Tuning a nanobody against a gammaproteobacterial DUF4124 protein

The surface this nanobody covers is part helix and part loop. The helices mix hydrophobic side chains with polar and charged ones, while the loop region is rich in charged residues and has glycines that leave its backbone accessible. The target is a DUF4124 domain-containing protein from Gammaproteobacteria. All structures and binding outcomes here are computed predictions, and nothing has been measured.

Target sequence: MCIRDSPLPPSTPAPTIQQKPADPEQKAIDDKVKQQVAKEEAERKQFCEETRNNLAQLKNNPRVRVDEGKGELRRLGEEERQERIAKAEKAIQENCR

Starting nanobody: EVQLLESGGGEVQPGGSLRLSCAASGFLLSRSDMSWYRQAPGKQREWVSYISLYGDTNYAESVKGRFTISRDNAKNTLYLQMSSLRAEDTAVYYCAKSLRVYSYDPDGKPERVWGQGTLVTVKP

A model of the two together, with the target as the first chain:
Amino acid sequence: MCIRDSPLPPSTPAPTIQQKPADPEQKAIDDKVKQQVAKEEAERKQFCEETRNNLAQLKNNPRVRVDEGKGELRRLGEEERQERIAKAEKAIQENCR
Amino acid sequence: EVQLLESGGGEVQPGGSLRLSCAASGFLLSRSDMSWYRQAPGKQREWVSYISLYGDTNYAESVKGRFTISRDNAKNTLYLQMSSLRAEDTAVYYCAKSLRVYSYDPDGKPERVWGQGTLVTVKP
């Protein structure tokens, strides 16, 4: 089968067209690792976005309210607000840099 | 995408026990504030229990001492252990993930992702 090579110059770019033989078992392993890495990255990105947003809410609003799952918002005291700021900053430093 | 899938509901006699499960996907339970709610027929959905990302827990007075919220971070699963069940505990139970924990907007409202619910029936 040299249809592309018969009248063709030796510089035909056929090698880049040749499909690399794939070991189906190794490809399946590689695909699972790729999916797991992507999943972990998405979860970290979501956590970091949520934590940065929470930190901004805490820092920019002395009257910030918190949702503790009761269907109502509770206003934070200043001491508790500062404690939550410190926790959020630490979480960002440890997980998002 | 964020999804919550409750299970473990069923029929039980008064004084019995059940453990509800909530399998989470698309996020880490260990980094989220989570709640259980319930809705009895003809009533508004009411809060039951809460666990923060730091592990702090709280309970509605009506279930305090009888229910325990917990999680298994390795399985990414939230639990509600219910004991000393009463007829008044009959309801559809929902787990929920908080989407917005803080608000500076005075008109802001809590936002949550809800599971589909699991029915608990305590037979008289």
């Amino acid at each position: 089968m040299c249809i592309r090579d018969s009248p063709l110059p030796p510089s035909t770019p056929a090698p880049t067209i040749q499909q690399k033989p794939a070991d189906p078992e190794q490809k399946a392993i590689d695909d699972k690792v790729k999916q797991q890495v992507a999943k972990e990255e998405a979860e970290r990105k979501q956590f970091c976005e949520e934590t940065r947003n929470n930190l901004a809410q805490l820092k920019n609003n002395p009257r910030v309210r918190v949702d503790e799952g009761k269907g109502e918002l509770r206003r934070l005291g200043e001491e508790e607000r500062q404690e939550r700021i410190a926790k959020a900053e630490k979480a960002i430093q440890e997980n998002c840099r | 995408e964020v999804q919550l899938l409750e299970s473990g509901g069923g029929e039980v006699q008064p004084g019995g026990s059940l453990r509800l499960s909530c399998a989470a996907s698309g996020f880490l339970l260990s980094r989220s504030d989570m709640s259980w709610y319930r809705q009895a027929p003809g009533k508004q959905r009411e809060w039951v229990s809460y666990i923060s990302l730091y592990g702090d827990t709280n309970y509605a007075e009506s279930v305090k001492g009888r229910f325990t919220i917990s999680r298994d971070n390795a399985k990414n699963t939230l639990y509600l252990q219910m004991s000393s069940l009463r007829a008044e505990d009959t309801a559809v139970y929902y787990c929920a993930k908080s989407l917005r924990v803080y608000s500076y907007d005075p008109d802001g409202k809590p936002e949550r992702v809800w599971g589909q619910g699991t029915l608990v029936t305590v037979k008289p």

Each step mutates the baseline, meaning the best design so far, and is ranked against it. Residues belong to the nanobody unless marked as the target's.

1. Phenylalanine in place of Tyr102, with alanine in place of Pro110, ranks lower. In the baseline's CDR3, Tyr102 nestles among target residues including Leu58, Val64 and Val66 and hydrogen-bonds to target Arg84, while Pro110 rests against target Asp67. The variant has no reliable predicted pose, and the effects of the two mutations cannot be separated.

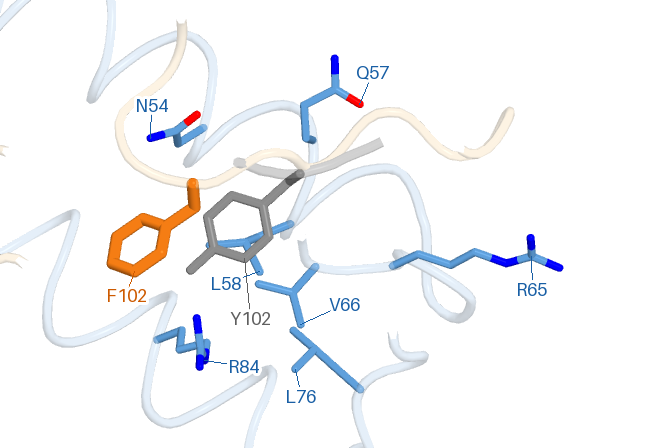
Phenylalanine (orange) in place of Tyr102 (gray), overlaid on the earlier pose, with target residues including Leu58, Val66 and Arg84 in blue. Dashes in these pictures mark polar contacts in a single prediction; only those that persist from model to model count as bonds in the text.

2. Tryptophan in place of Tyr102, on its own, also ranks lower. The nanobody again cannot be placed with confidence. The larger ring may fit the site poorly, and it lacks the hydroxyl that tyrosine can offer target Arg84.

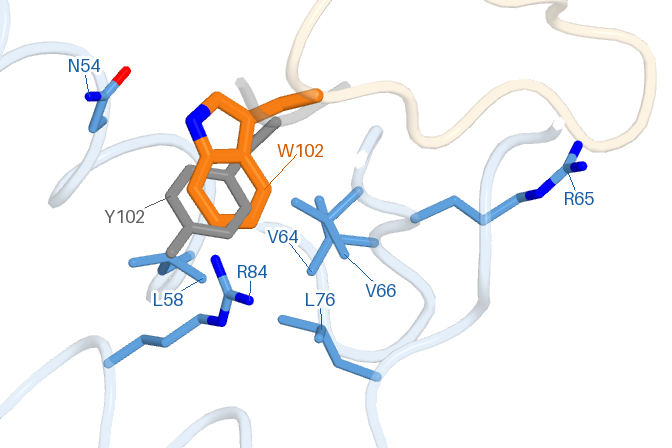
Tryptophan in place of Tyr102, near target Leu58, Val64, Val66 and Arg84.

3. With glutamine in place of Lys97 and alanine in place of Pro106, the design ranks lower. Both sit in CDR3, where Lys97 forms a salt bridge with target Glu50 and Pro106 only grazes target Arg65. Lost charge or a looser loop could be responsible, but there is no dependable pose to check.

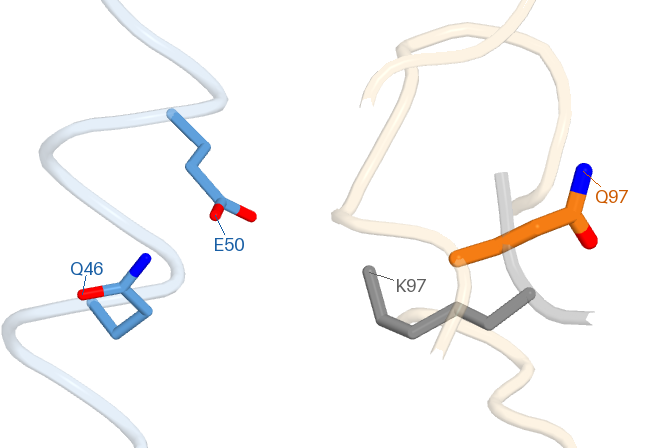
Glutamine in place of Lys97, with target Gln46 and Glu50.

4. Tyrosine in place of Arg31 ranks about level. At this CDR1 position, either side chain lies against target Phe47 and hydrogen-bonds to target Asn95, so the positive charge seems dispensable. The baseline keeps arginine.

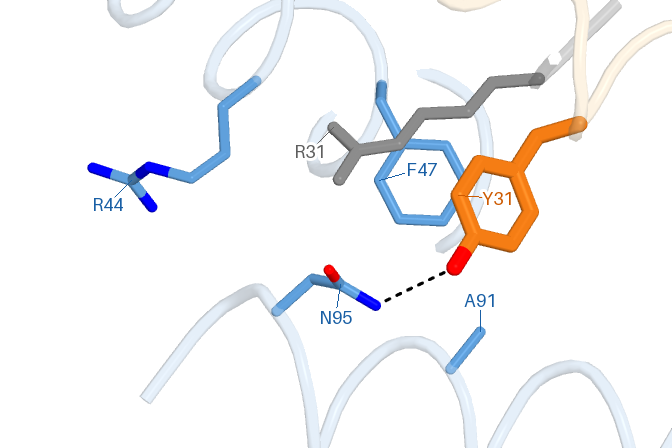
Tyrosine in place of Arg31, beside target Arg44, Phe47, Ala91 and Asn95.

5. Tyrosine in place of Phe27 plus lysine in place of Tyr102 ranks lower. Phe27, in CDR1, only brushes target Glu43 and Gln46, whereas Tyr102 is well surrounded. A positive charge among hydrophobic residues and near target Arg84 is the likelier problem, though the mutations come together and the resulting pose is uncertain.

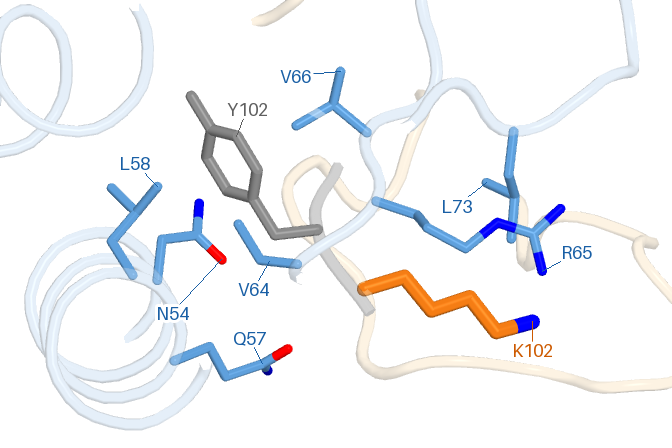
Lysine in place of Tyr102, near target Asn54, Leu58, Val64 and Val66.

6. Threonine in place of Leu28 ranks higher and becomes the baseline. This CDR1 leucine merely leans on target Glu43, while threonine hydrogen-bonds to it, plausibly a better match for a carboxylate. Among the shifts elsewhere, Asp56 gains a salt bridge with target Lys87 and Lys97 loses its bridge to target Glu50, so the benefit may not be wholly local.

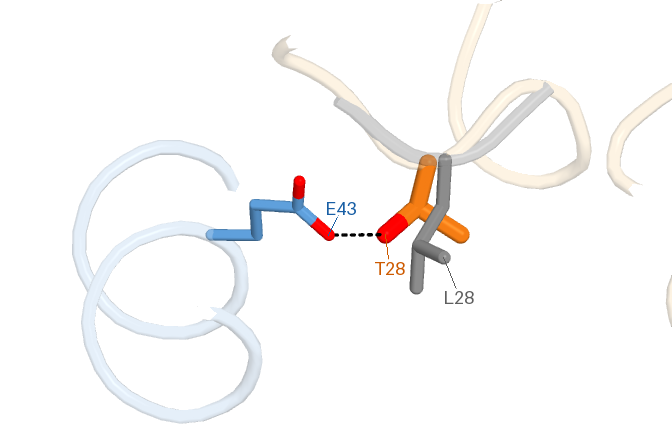
Threonine in place of Leu28, next to target Glu43.

7. Phenylalanine in place of Tyr102, now alone, ranks lower. The only thing removed is the hydroxyl, yet no trustworthy pose emerges. This suggests that the hydrogen bond to target Arg84 matters and that an aromatic ring is not enough.

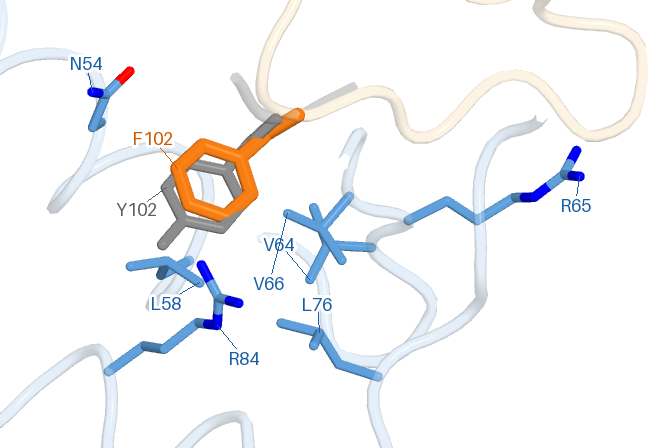
Phenylalanine in place of Tyr102, with target Leu58, Val64, Val66 and Arg84.

8. Tryptophan in place of Phe27 and proline in place of Ser35, both in CDR1, leave the rank about unchanged. Residue 27 stays peripheral, skimming target Gln46 instead of Glu43, and proline sits more snugly against target Gly69 than serine does. Elsewhere, hydrogen bonds appear to target Asp67 and Lys70, while Tyr37 loses its bond to target Gly71. Gains and losses may cancel, and neither mutation is kept.

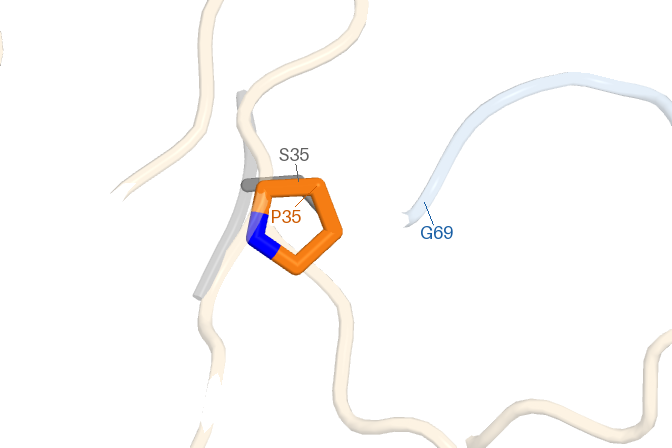
Proline in place of Ser35, beside target Gly69.

9. Threonine in place of Tyr104, with tyrosine in place of Arg112, ranks far higher, and both CDR3 mutations carry forward. Residue 104 still touches target Asn61 but exchanges target Gln57 for Val64. Tyr112 replaces a salt bridge to target Asp67 with a hydrogen bond and packing, and stays against target Gly69. A flat ring may suit this loop better than arginine does, but the gain belongs to the pair.

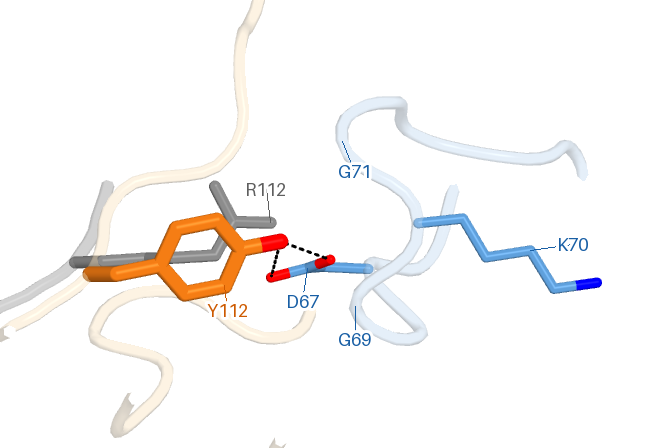
Tyrosine in place of Arg112, with target Asp67, Gly69, Lys70 and Gly71.

10. The design ranks lower with glycine in place of Ser35 and asparagine in place of Tyr102. Glycine gives up a faint contact with target Gly69. Asparagine hydrogen-bonds to the backbone of target Asn54 but no longer reaches target Val66 or Arg84, so it is probably too short to fill the site.

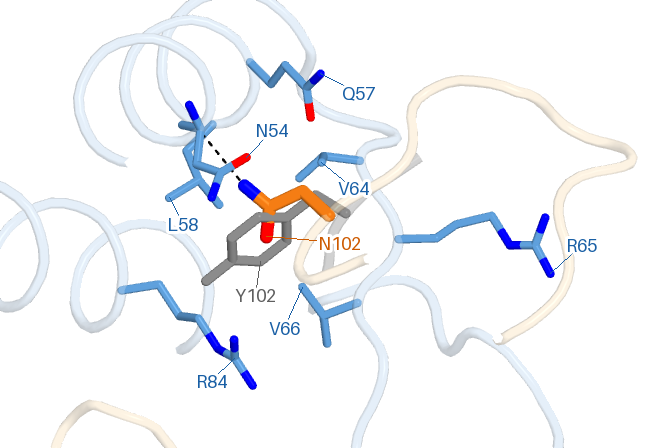
Asparagine in place of Tyr102, with target Asn54, Leu58, Val66 and Arg84.

11. Leucine in place of Phe27, paired with serine in place of Pro110, ranks lower. Residue 27 loses a backbone hydrogen bond to target Glu43. In this baseline Pro110 lies along target Asp67, Gly71, Glu72 and Leu73, whereas serine hydrogen-bonds to that aspartate and packs only against the glycine. Reduced packing could contribute, as could the loss of the Asp56 salt bridge to target Lys87.

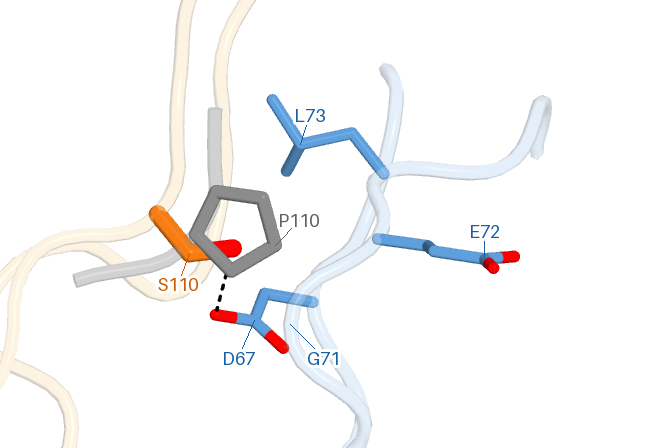
Serine in place of Pro110, with target Asp67, Gly71, Glu72 and Leu73.

12. By itself, proline in place of Ser35 ranks lower. It again settles against target Gly69, and Tyr37 gains contact with target Lys70, while Arg31 leaves target Arg44. These contacts do not clearly explain the drop. Step 8 had a different baseline and a second mutation, so proline's effect may depend on context.

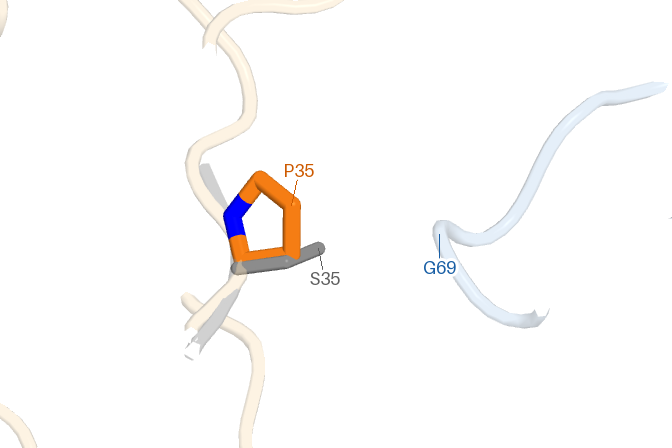
Proline in place of Ser35, shown with target Gly69.

13. Lysine in place of Tyr50 and glutamate in place of Pro106 together rank far lower. In CDR2, lysine retains tyrosine's packing against target Glu68 and adds a hydrogen bond to the backbone of target Asp67. Residue 106, however, loses its backbone hydrogen bond to target Arg65, and Arg31 and Tyr37 also shed contacts. The new charges look complementary to the target, but perhaps cannot repay the loss of an aromatic ring and a loop-stiffening proline.

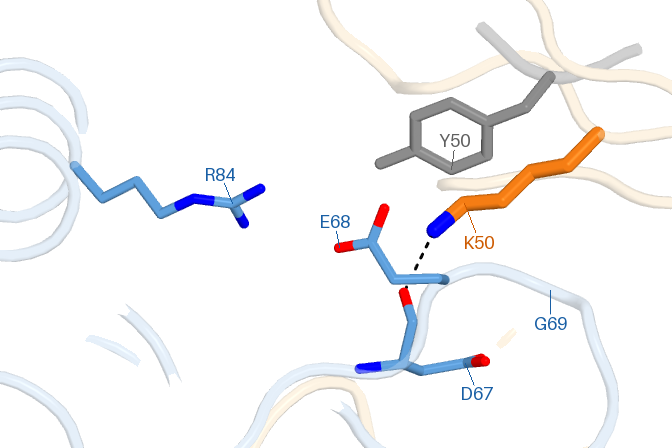
Lysine in place of Tyr50, with target Asp67, Glu68, Gly69 and Arg84.

14. Phenylalanine in place of Tyr102, with arginine in place of Tyr112, ranks far lower. Phenylalanine preserves the packing but drops the hydrogen bond to target Arg84, in line with the reading of step 7. Arginine recovers the salt bridge to target Asp67 while losing the packing against it. Both mutations may contribute, in unknown shares.

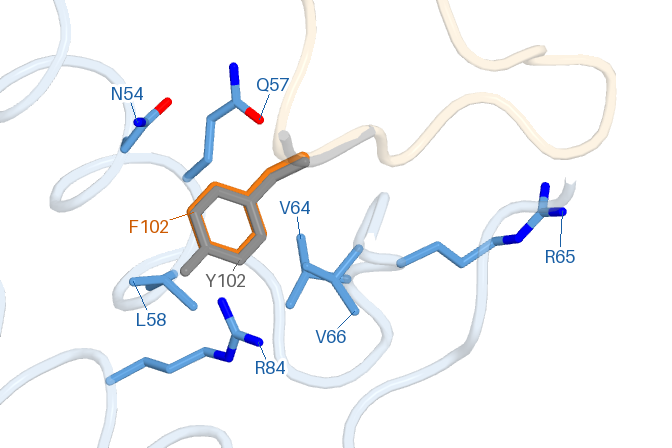
Phenylalanine in place of Tyr102, among target Asn54, Leu58, Val64, Val66 and Arg84.

15. With glutamine in place of both Ser35 and Gly108, the design ranks higher and becomes the baseline. Where serine only skims target Gly69, Gln35 hydrogen-bonds to target Asp67. In CDR3, Gln108 turns a marginal contact with target Leu73 into packing. Asn58 also gains a hydrogen bond to the backbone of target Glu68, while Tyr37 loses those to target Gly69 and Gly71. Longer side chains may help by spanning gaps, though neither is tested alone.

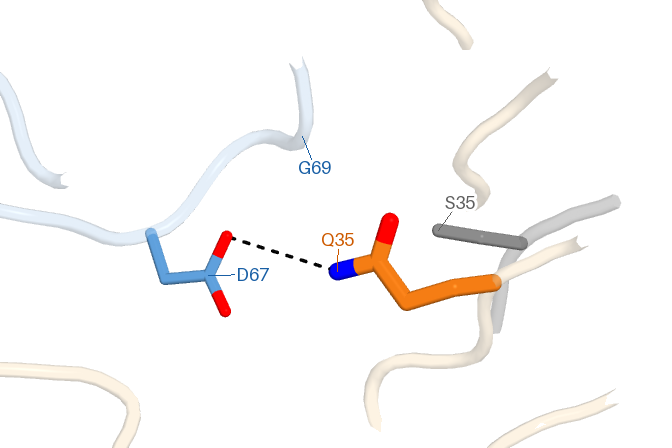
Glutamine in place of Ser35, near target Asp67 and Gly69.

16. Isoleucine in place of Tyr50 plus arginine in place of Tyr102 ranks far lower. This removes the ring lying against target Glu68 and the one seated by target Leu58 and Val66, and no convincing pose remains. Repulsion between Arg102 and target Arg84 is plausible, but isoleucine may share the blame.

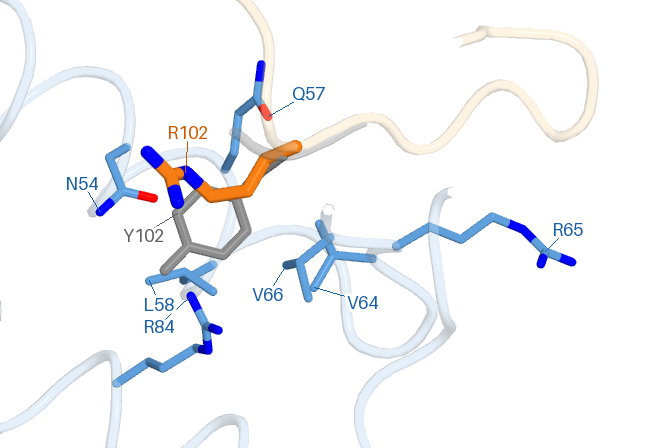
Arginine in place of Tyr102, with target Leu58, Val64, Val66 and Arg84.

17. Serine in place of Gln35, with proline in place of Ser98, ranks about the same, so the baseline stands. Residue 35 loses its hydrogen bond to target Asp67, which CDR3 residue 98 hardly reaches in either form. Asn58 lets go of target Glu68, while Tyr37 regains its bonds to target Gly69 and Gly71. These look like comparable ways of holding the target loop, although proline could be masking a loss.

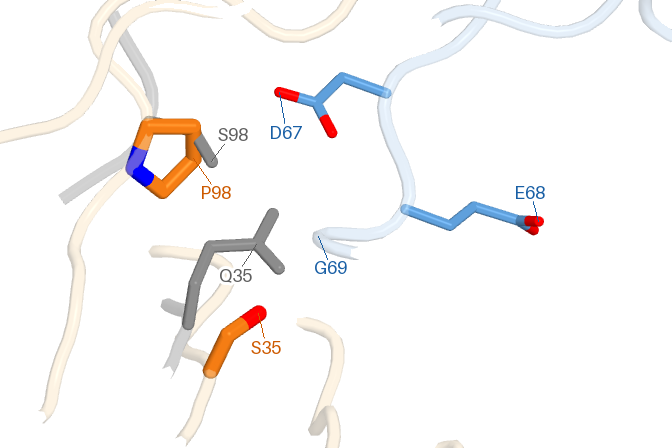
Serine in place of Gln35 and proline in place of Ser98, with target Asp67, Glu68 and Gly69.

The best design overall comes from step 15 and differs from the start by Thr28, Gln35, Thr104, Gln108 and Tyr112. It ranks far higher than the starting nanobody, and its interface is predicted with confidence.

Final nanobody: EVQLLESGGGEVQPGGSLRLSCAASGFTLSRSDMQWYRQAPGKQREWVSYISLYGDTNYAESVKGRFTISRDNAKNTLYLQMSSLRAEDTAVYYCAKSLRVYSTDPDQKPEYVWGQGTLVTVKP

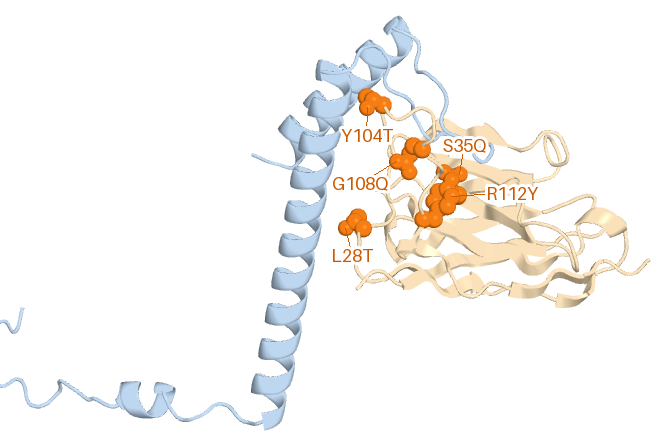
The whole final complex, with the target in pale blue, the nanobody in pale orange and the side chains that differ from the start as orange spheres.

The predictions most consistently favor tyrosine at nanobody position 102, where it packs among target Asn54, Leu58, Val64 and Val66 and hydrogen-bonds to target Arg84. Its neighbors Val101 and Ser103 pair backbone to backbone with target Asp67 and Arg65. Along the target loop, the favored side chains are neutral ones that pack or hydrogen-bond: Thr104 together with Tyr112, Gln35 together with Gln108, and the retained Tyr50 and Pro110. On the helices, the predictions favor a small hydrogen-bonding residue at 28 facing target Glu43, and accept arginine or tyrosine at 31 against target Phe47.

For predicted binding, the main thing to avoid is replacing Tyr102, even with another aromatic residue. Be wary too of proline at 35, and of giving up Tyr50, Pro106 or Pro110, though the evidence for those three comes only from paired mutations. Charged as this target is, simply offering it opposite charges does not ensure a higher rank.